# Mutating a nanobody against a metal-sulfur cluster assembly factor

The starting design is a nanobody (VHH) that lies across a largely helical face of its target, a metal-sulfur cluster assembly factor from candidate-phylum bacteria. All structures and binding effects described here are computed, not measured.

Target sequence: MEKKTKYNFGEKHLYYKILNRVLDPELGIGVADMGLIYDVKVDKKGFAHVVMTLTSMGCPLAPDIAADIDSIMRTTKGVKDVDIEVVWDPPWTPDKMKPEIKEMLFGC

Starting nanobody: QVQLQESGGGLVQAGGSLRLSCAASGQTPSGPSMGWFRQAPGKEREFVALIFSIRGNQYYADSVQGRFTISRDNAETTVYLQMNSLKPEDTAVYYCAAFVRDPNNFFKLYDYWGQGTQVTVSS

Backbone model:
């Protein structure tokens, strides 16, 4: 199955480090290191659009994760409004984690 | 549906302290993500301090780190900003913000803002 990525997010992205201050509540790992952030775009008017996913659809803290992401995006200069989009495609897998974090948690 | 009421602003001499309060009322969940921002005349609004919904973690702008402390009451509907060692450059209108989920759609978020409270630090 060919991976089609319309999303562009990784360790070199401007917002990676700041978003990584928001922790996954189960593992205590930053949401960016977890691979939960698929994309971040900020337009010239300061509207930020964050595309994210979750490790499972049943996470009871999912809205709180999204709220913390929203709030920390607003701490950056030039961001005046934030929209959070939660998607399930592509589904999250452990392979989306930062390799060092995945190896630390699972030994691979 | 969420109303934020700020208090505690005023005039203080450099080196002094103030404590701002922000009470959230209406249909708020316990412990929402909340923070403080400020805007000085002729400048863009800037971040001051944030308290997260998850684990109550705190995050500060570099310019206030070590001088300001954000905290939340036991009911988690009121957020405070303790401002110590105040400097004239801290003069601004301080705004409280809350980032609250829609009770009917947990992934729809609303940002609520207070009217602002003036803090003036004289030299």
């Amino acid at each position: 199955m060919e991976k089609k990525t319309k999303y562009n997010f990784g360790e070199k992205h401007l917002y990676y480090k700041i978003l990584n201050r928001v922790l996954d509540p189960e593992l205590g790992i930053g949401v960016a290191d977890m691979g939960l952030i698929y994309d971040v775009k900020v337009d010239k008017k300061g509207f930020a659009h964050v595309v994210m996913t979750l490790t499972s659809m049943g996470c009871p803290l999912a809205p709180d994760i999204a709220a913390d992401i929203d709030s920390i995006m607003r701490t950056t200069k030039g961001v005046k409004d934030v929209d959070i989009e939660v998607v399930w495609d592509p589904p999250w897998t452990p392979d989306k984690m930062k390799p060092e974090i995945k190896e630390m948690l699972f030994g691979c | 549906q969420v109303q934020l009421q700020e208090s505690g602003g005023g005039l203080v001499q450099a080196g002094g302290s103030l404590r701002l309060s922000c009470a959230a009322s209406g249909q708020t969940p316990s412990g929402p993500s909340m923070g403080w921002f400020r805007q000085a005349p002729g400048k863009e609004r800037e971040f001051v301090a944030l308290i997260f919904s998850i684990r109550g973690n705190q995050y500060y702008a570099d310019s206030v780190q070590g001088r300001f402390t954000i905290s939340r009451d036991n009911a988690e509907t009121t957020v405070y900003l303790q401002m110590n060692s105040l400097k004239p450059e801290d003069t601004a209108v301080y705004y409280c913000a809350a980032f609250v989920r829609d009770p009917n759609n947990f992934f729809k978020l609303y940002d609520y803002w207070g009217q602002g409270t003036q803090v003036t630090v004289s030299s």

Residues are numbered sequentially along each chain, without an antibody numbering scheme. The nanobody's Ser33, in CDR1, hydrogen-bonds to target Asp68 and Ser71. CDR2 covers target Ile72 and reaches the loop around Pro25, while CDR3 runs along the target helix from Pro63 to Arg74 and touches strand residue Val86.

Every mutation is made in the nanobody. Each design is compared with the baseline, the best design so far.

## Design 1

Q: Would P103G/F107V strengthen the nanobody's grip?

A: Yes, predicted binding improves. In CDR3, Pro103 has no stable contact, and Gly103 only grazes target Pro63. Phe107 rests on target Val86, whereas Val107 just brushes Asp83. These faint contacts hardly explain the gain, though glycine may let the loop settle differently. This becomes the baseline.

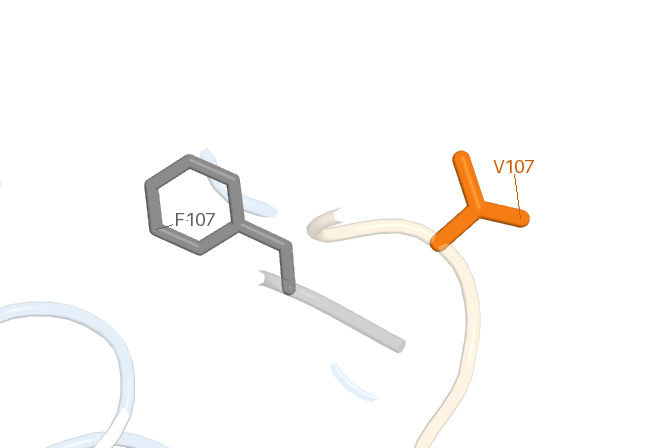
F107V with the old binder overlaid on the new pose, old side chain gray and new orange; target residues, blue in these close-ups, are too distant to be drawn here. Here and below, any dashes link polar atoms that lie close in one sampled model; the description keeps to bonds found in a majority of the models.

## Design 2

Q: Is S33P/F52L/R101P worth keeping?

A: Yes, modelled binding improves. Pro33 gives up serine's hydrogen bonds but packs against target Ala67, Asp68 and Ser71. In CDR2, Leu52 keeps phenylalanine's contacts with target Val22 and Asp68, dropping Arg21 and Ile72. In CDR3, Pro101 lies on target Pro63 and Ala67, where arginine lay on Pro63 and Ala66. Compact, rigid side chains may suit this helix face, though no single mutation can be credited. All three enter the baseline.

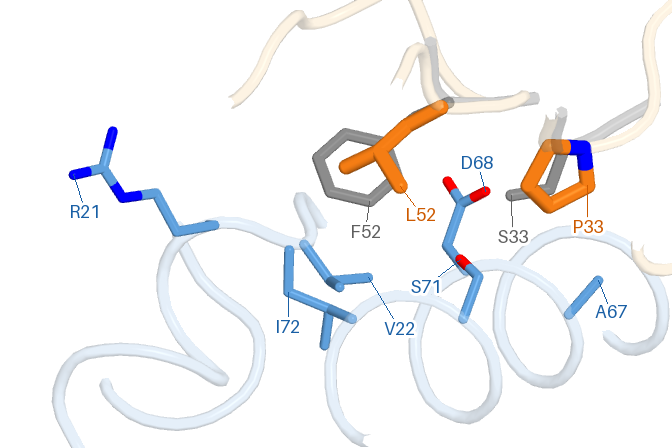
F52L and S33P beside target Val22, Ala67, Asp68, Ser71 and Ile72.

## Design 3

Q: Is S53G/I54L a neutral change?

A: Yes, it is predicted to be about neutral. Both CDR2 residues hydrogen-bond to target Asp68 through their backbones, which the new side chains leave possible. Leu54 keeps isoleucine's packing around target Pro25 and Ile65 and adds Leu61, to no net benefit. The baseline stays.

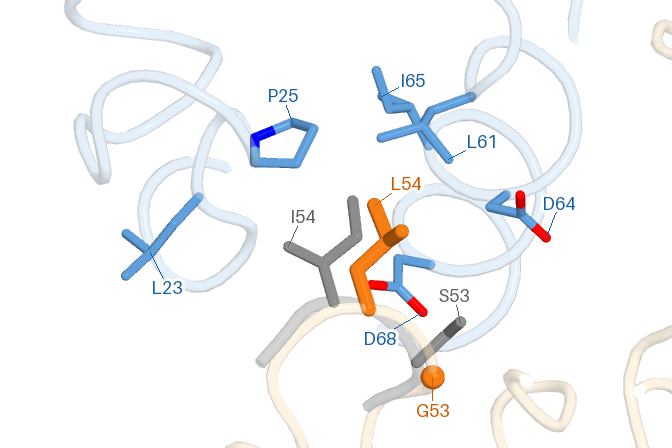
I54L and S53G near target Pro25, Leu61, Asp64, Ile65 and Asp68.

## Design 4

Q: Is L50N bad news for binding?

A: Yes, predicted binding suffers badly. Leu50, in CDR2, packs against target Ser71, Ile72 and Thr75. Asparagine offers only a hydrogen bond to Ser71, and the pose shifts. That bond apparently cannot replace leucine's nonpolar cover over the helix, so the baseline stands.

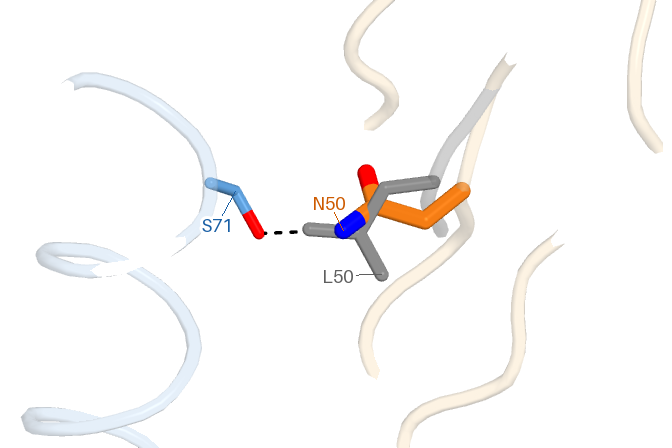
L50N beside target Ser71, with the old binder overlaid on the new pose.

## Design 5

Q: Would S53D/L109Y tighten the grip?

A: No, the modelled grip weakens greatly. Asp53 keeps the backbone bond to target Asp68 but brings a negative charge close to Asp64. In CDR3, Tyr109 loses leucine's contact with target Ala67, while reaching Ile84 and hydrogen-bonding to Asp70 and the Val82 backbone. Charge repulsion is a plausible cause, but tyrosine's bulk may contribute. Neither is kept.

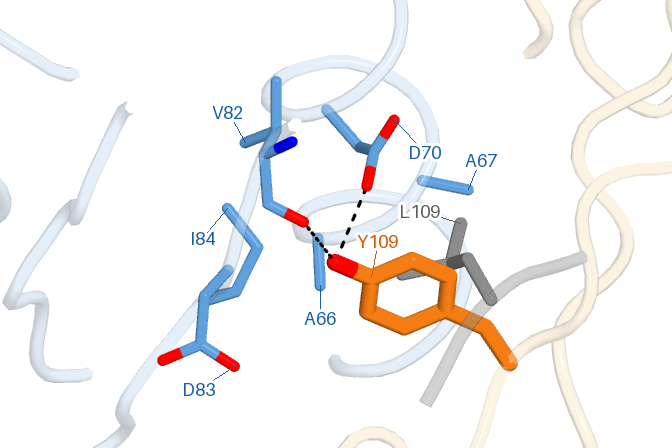
L109Y among target Ala67, Asp70, Val82 and Ile84.

## Design 6

Q: Would P33S/F99G/P101I be worth adopting?

A: No, predicted binding declines steeply. In the baseline, these three residues cover target Pro63, Ala67, Asp68, Ser71 and Arg74, with CDR3's Phe99 on the last two. None of the replacements holds a stable contact, and the nanobody takes a different pose. Too much helix packing probably disappears at once. The baseline is unchanged.

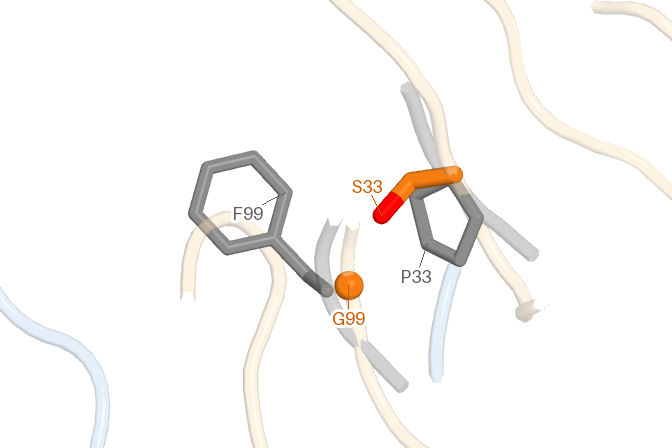
P33S and F99G with the old binder overlaid on the new pose, and no target residue close enough to draw.

## Design 7

Q: Is L109V neutral for binding?

A: No, it is predicted to be beneficial. Valine keeps leucine's contacts with target Ala67 and Asp70 and adds Ala66, while the nanobody's Asp111 now packs against target Arg74. Alanines leave a shallow surface, and a shorter side chain may let CDR3 sit closer to it. This is the new baseline.

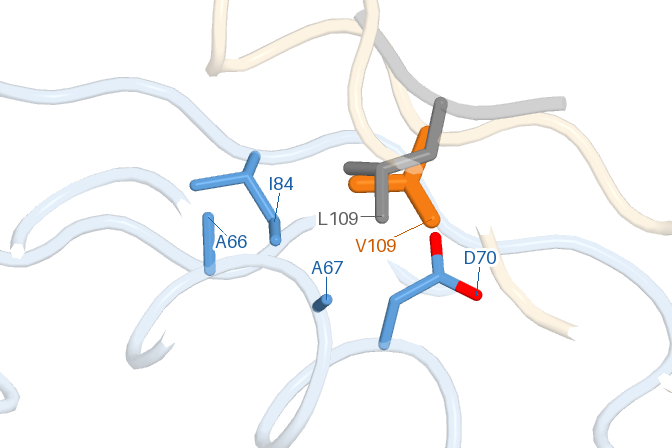
L109V against target Ala66, Ala67, Asp70 and Ile84.

## Design 8

Q: Does S53A/P101F/F106I hurt binding?

A: Yes, computed binding falls sharply. Ala53 cannot make serine's side-chain bond to target Asp64, and its backbone bond moves from Asp68 to Asp64. Phe101 keeps target Pro63 but loses Ala67. In CDR3, Phe106 covers target Ala62, Pro63, Ala66 and Val86, whereas Ile106 only skims Val86. The pose shifts, perhaps because this hydrophobic patch is poorly filled. The baseline holds.

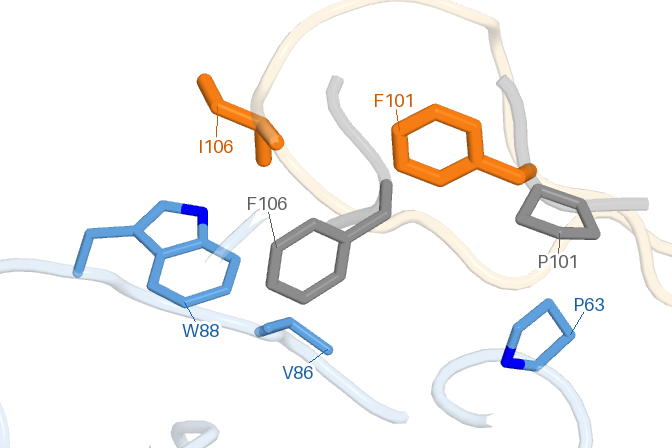
F106I and P101F near target Pro63, Val86 and Trp88, with the old binder overlaid on the new pose.

## Design 9

Q: Would P33M/L50Y/S53A strengthen the hold?

A: No, it is predicted to weaken it greatly. Met33 makes only glancing contact with target Ala67 and Asp68, where proline packs. Tyr50 hydrogen-bonds to target Ser71 but loses Ile72 and Thr75, and Ala53 forfeits the bond to Asp64. The larger side chains may fit the helix poorly. None is carried forward.

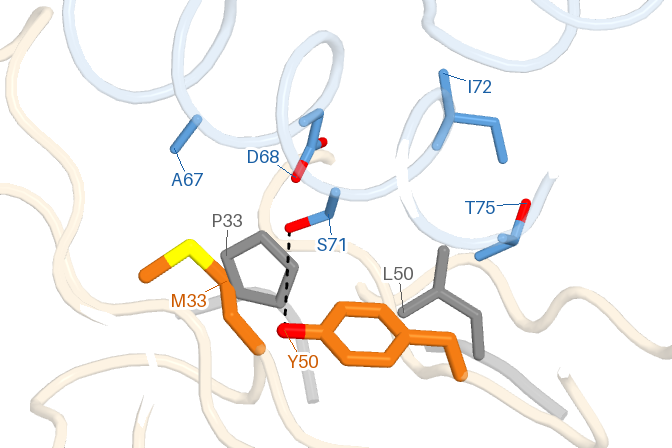
P33M and L50Y along target Ala67, Asp68, Ser71, Ile72 and Thr75.

## Design 10

Q: Is R55I/P101V/F106W worth keeping?

A: No, modelled binding declines. In CDR2, Ile55 trades arginine's hydrogen bond to the target's Pro25 backbone for packing on Leu23. Val101 matches proline's contacts, and Trp106 keeps phenylalanine's while adding target Leu54. The lost bond or proline's lost rigidity could outweigh that extra contact. The baseline remains.

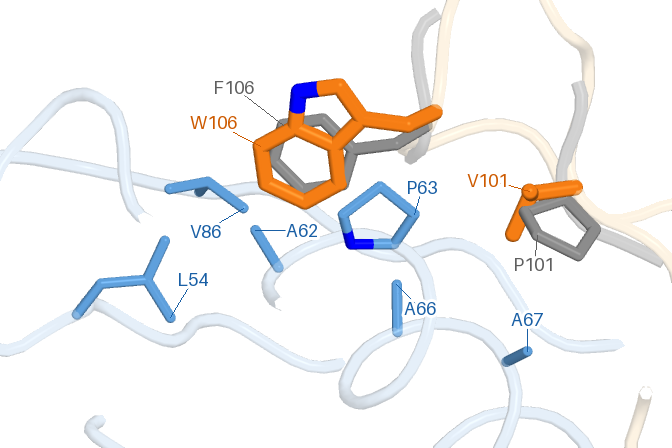
F106W and P101V with target Leu54, Ala62, Pro63, Ala66, Ala67 and Val86.

## Design 11

Q: Does P33Q/L50F leave binding unchanged?

A: No, it is predicted to be very detrimental. Gln33 keeps proline's contacts and adds a hydrogen bond to target Asp68. Phe50, however, touches only target Ser71, losing Ile72 and Thr75 as tyrosine does. This suggests that leucine's shape matters as well as its hydrophobicity, although glutamine may share the blame. Both are set aside.

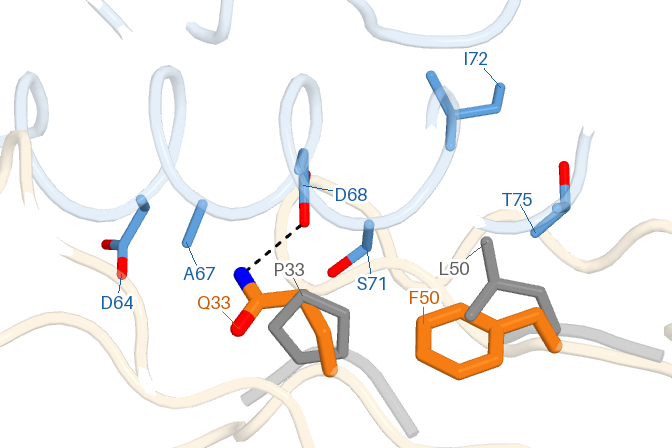
P33Q and L50F facing target Asp68, Ser71, Ile72 and Thr75.

## Design 12

Q: Is S53R bad news for binding?

A: No, the predicted effect is about neutral. Arginine replaces serine's hydrogen bond to target Asp64 with a salt bridge and keeps the backbone bond to Asp68. The nanobody's Leu52 loses target Val22. Removing water from charged groups is costly, which may offset the salt bridge. Ser53 stays in the baseline.

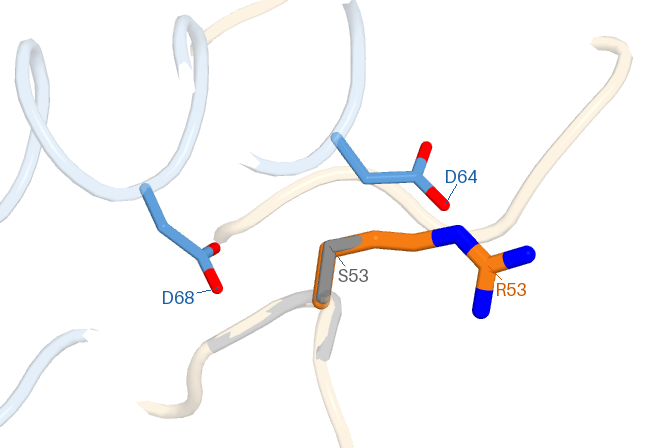
S53R beside target Asp64 and Asp68.

## Design 13

Q: Would L50H/F106H improve the grip?

A: No, the computed grip weakens. His50 keeps leucine's contacts and adds a hydrogen bond to target Ser71. His106 retains only target Pro63, losing Ala62, Ala66 and Val86. A polar ring probably suits that nonpolar patch poorly, though either histidine could be costly. The baseline stands.

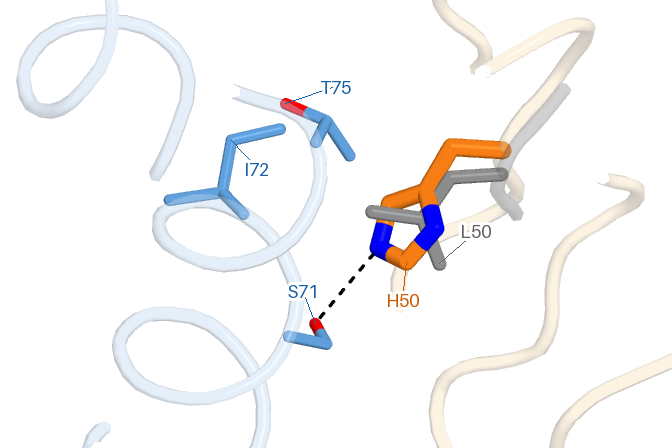
L50H against target Ser71, Ile72 and Thr75.

## Design 14

Q: Would S53D/R55K/V107T be worth adopting?

A: No, predicted binding is far worse, and the pose is too uncertain to assign contacts. In the baseline, Ser53 bonds to target Asp64 and Asp68, Arg55 bonds to the Pro25 backbone, and Val107 now packs on Ile84 and Val86. Aspartate near acidic residues and polar threonine on a hydrophobic strand are both possible causes. Nothing is kept.

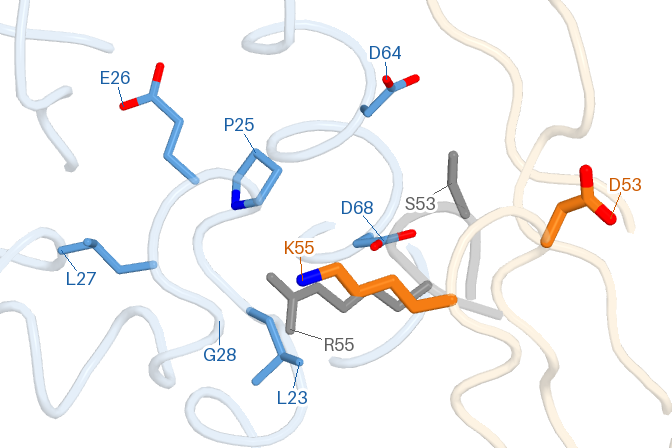
R55K and S53D overlaid on the earlier design's pose, near target Pro25, Glu26, Asp64 and Asp68.

## Design 15

Q: Is P33L/Y59T/F106L a neutral change?

A: No, it is expected to harm binding greatly. Leu33 keeps proline's contacts. In CDR2, Tyr59 spans target Ile18, Arg21, Ile72 and Thr75, whereas Thr59 only touches Ile72 and hydrogen-bonds to Arg21. Leu106 holds just target Pro63 from phenylalanine's patch. Losing two broad aromatic surfaces may explain the drop. The baseline is retained.

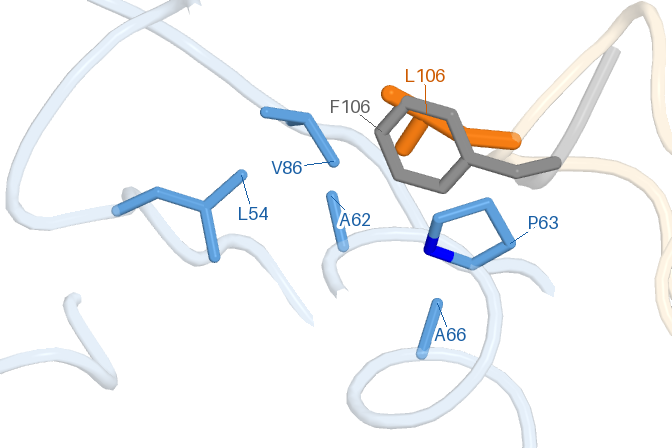
F106L near target Ala62, Pro63, Ala66 and Val86.

## Design 16

Q: Does binding suffer with P33R/S53Y/D111E?

A: Yes, predicted binding suffers heavily. Arg33 keeps proline's packing and adds salt bridges to target Asp64 and Asp68. Tyr53 packs on Asp64 in place of serine's hydrogen bond, and Glu111 keeps CDR3's salt bridge to target Arg74. The nanobody's Pro101 loses target Pro63 and its Val109 loses Ala66, so added bulk may be displacing CDR3. The baseline stays.

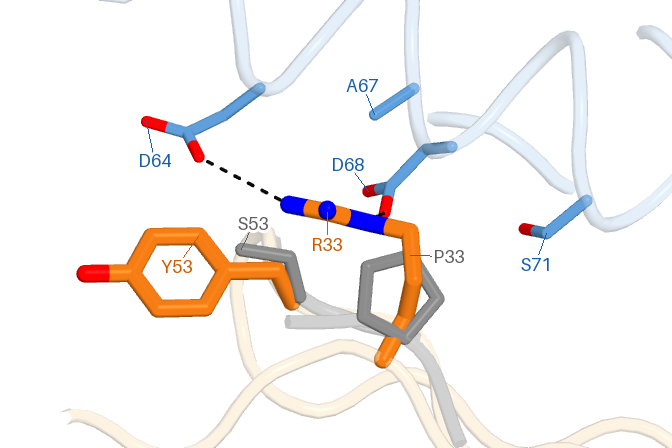
P33R and S53Y with target Asp64, Ala67, Asp68 and Ser71.

## Design 17

Q: Would L50N strengthen binding now that Val109 is in place?

A: No, the modelled grip is again far weaker. Asparagine exchanges leucine's packing on target Ser71, Ile72 and Thr75 for a hydrogen bond to Ser71. The pose shifts, and the nanobody's Pro33 loses target Asp68 and Ser71. Leu50 appears to anchor the pose, and it stays.

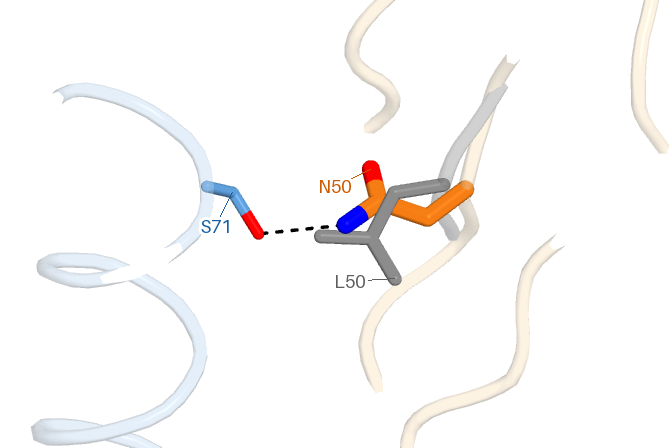
L50N near target Ser71, with the old binder overlaid on the new pose.

## Design 18

Q: Is L52I worth keeping?

A: Not especially; predicted binding barely changes. Isoleucine keeps leucine's contact with target Asp68 and swaps Val22 for Ile72. Trading one hydrophobic partner for another seems to even out, despite some rearranged hydrogen bonds nearby. The baseline keeps Leu52.

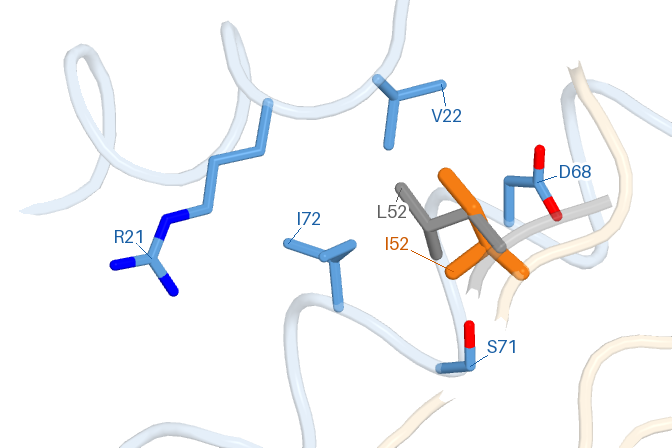
L52I among target Val22, Asp68 and Ile72.

## Design 19

Q: Is Y59Q/F99Y neutral for binding?

A: Yes, it is roughly neutral in the prediction. Gln59 loses tyrosine's contact with target Thr75 but still touches Ile18 and Ile72, and hydrogen-bonds to Arg21. Tyr99 packs on target Ser71 and Arg74, as phenylalanine does. Most of the packing survives, which probably explains the tolerance. The baseline is unchanged.

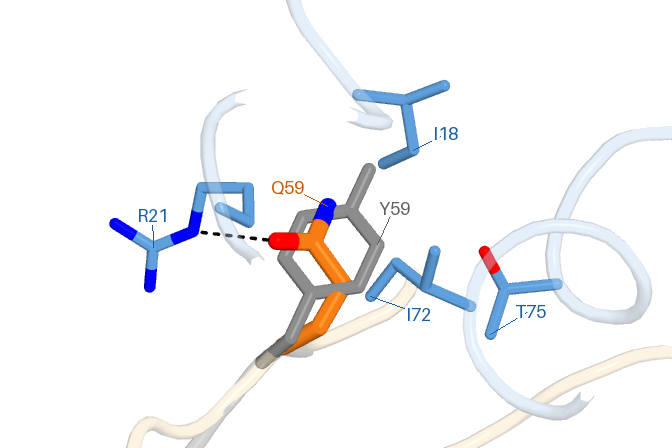
Y59Q beside target Ile18, Arg21, Ile72 and Thr75.

## The final design

Design 7 is the best overall, carrying S33P/F52L/R101P/P103G/F107V/L109V. It is predicted to bind far better than the start, and its interface is modelled with confidence.

Final nanobody: QVQLQESGGGLVQAGGSLRLSCAASGQTPSGPPMGWFRQAPGKEREFVALILSIRGNQYYADSVQGRFTISRDNAETTVYLQMNSLKPEDTAVYYCAAFVPDGNNFVKVYDYWGQGTQVTVSS

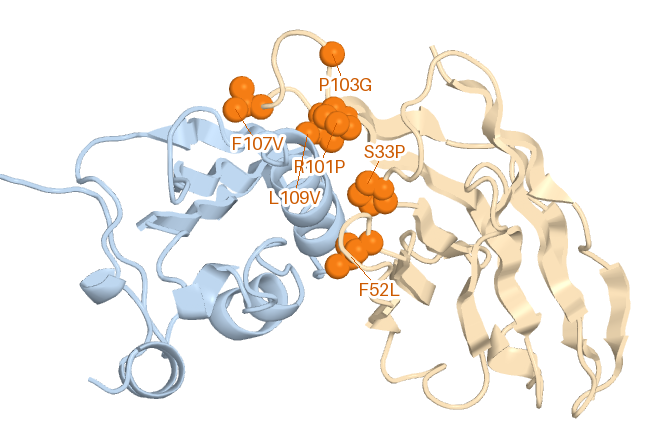
The final complex, with the target pale blue, the nanobody pale orange and side chains that differ from the start as orange spheres.

## What this target wants

The predictions favor close, mostly nonpolar packing along the target helix from Ala62 to Thr75. In the nanobody, that means compact residues at Pro33, Pro101 and Val109, and leucine at 50 over target Ile72 and Thr75. Phe106 and Val107 extend the hydrophobic cover to the target's strand, and an aromatic residue at 99 lies against target Ser71 and Arg74. Only the preferences at 50 and 109 rest on single mutations that change predicted binding.

The favored polar contacts are backbone bonds from nanobody positions 53 and 54 to target Asp68, Arg55's bond to the target's Pro25 backbone, and Asp111's salt bridge with target Arg74. There is some latitude in the nanobody: leucine or isoleucine at 52 and 54, serine, glycine or arginine at 53, and glutamine at 59 when paired with Tyr99.

The predictions argue against polar or aromatic residues at 50 and, with less certainty because they come in combinations, large residues at 33, aspartate at 53 and smaller or more polar residues at 106. Above all, they disfavor giving up well-fitted packing to gain a hydrogen bond or salt bridge.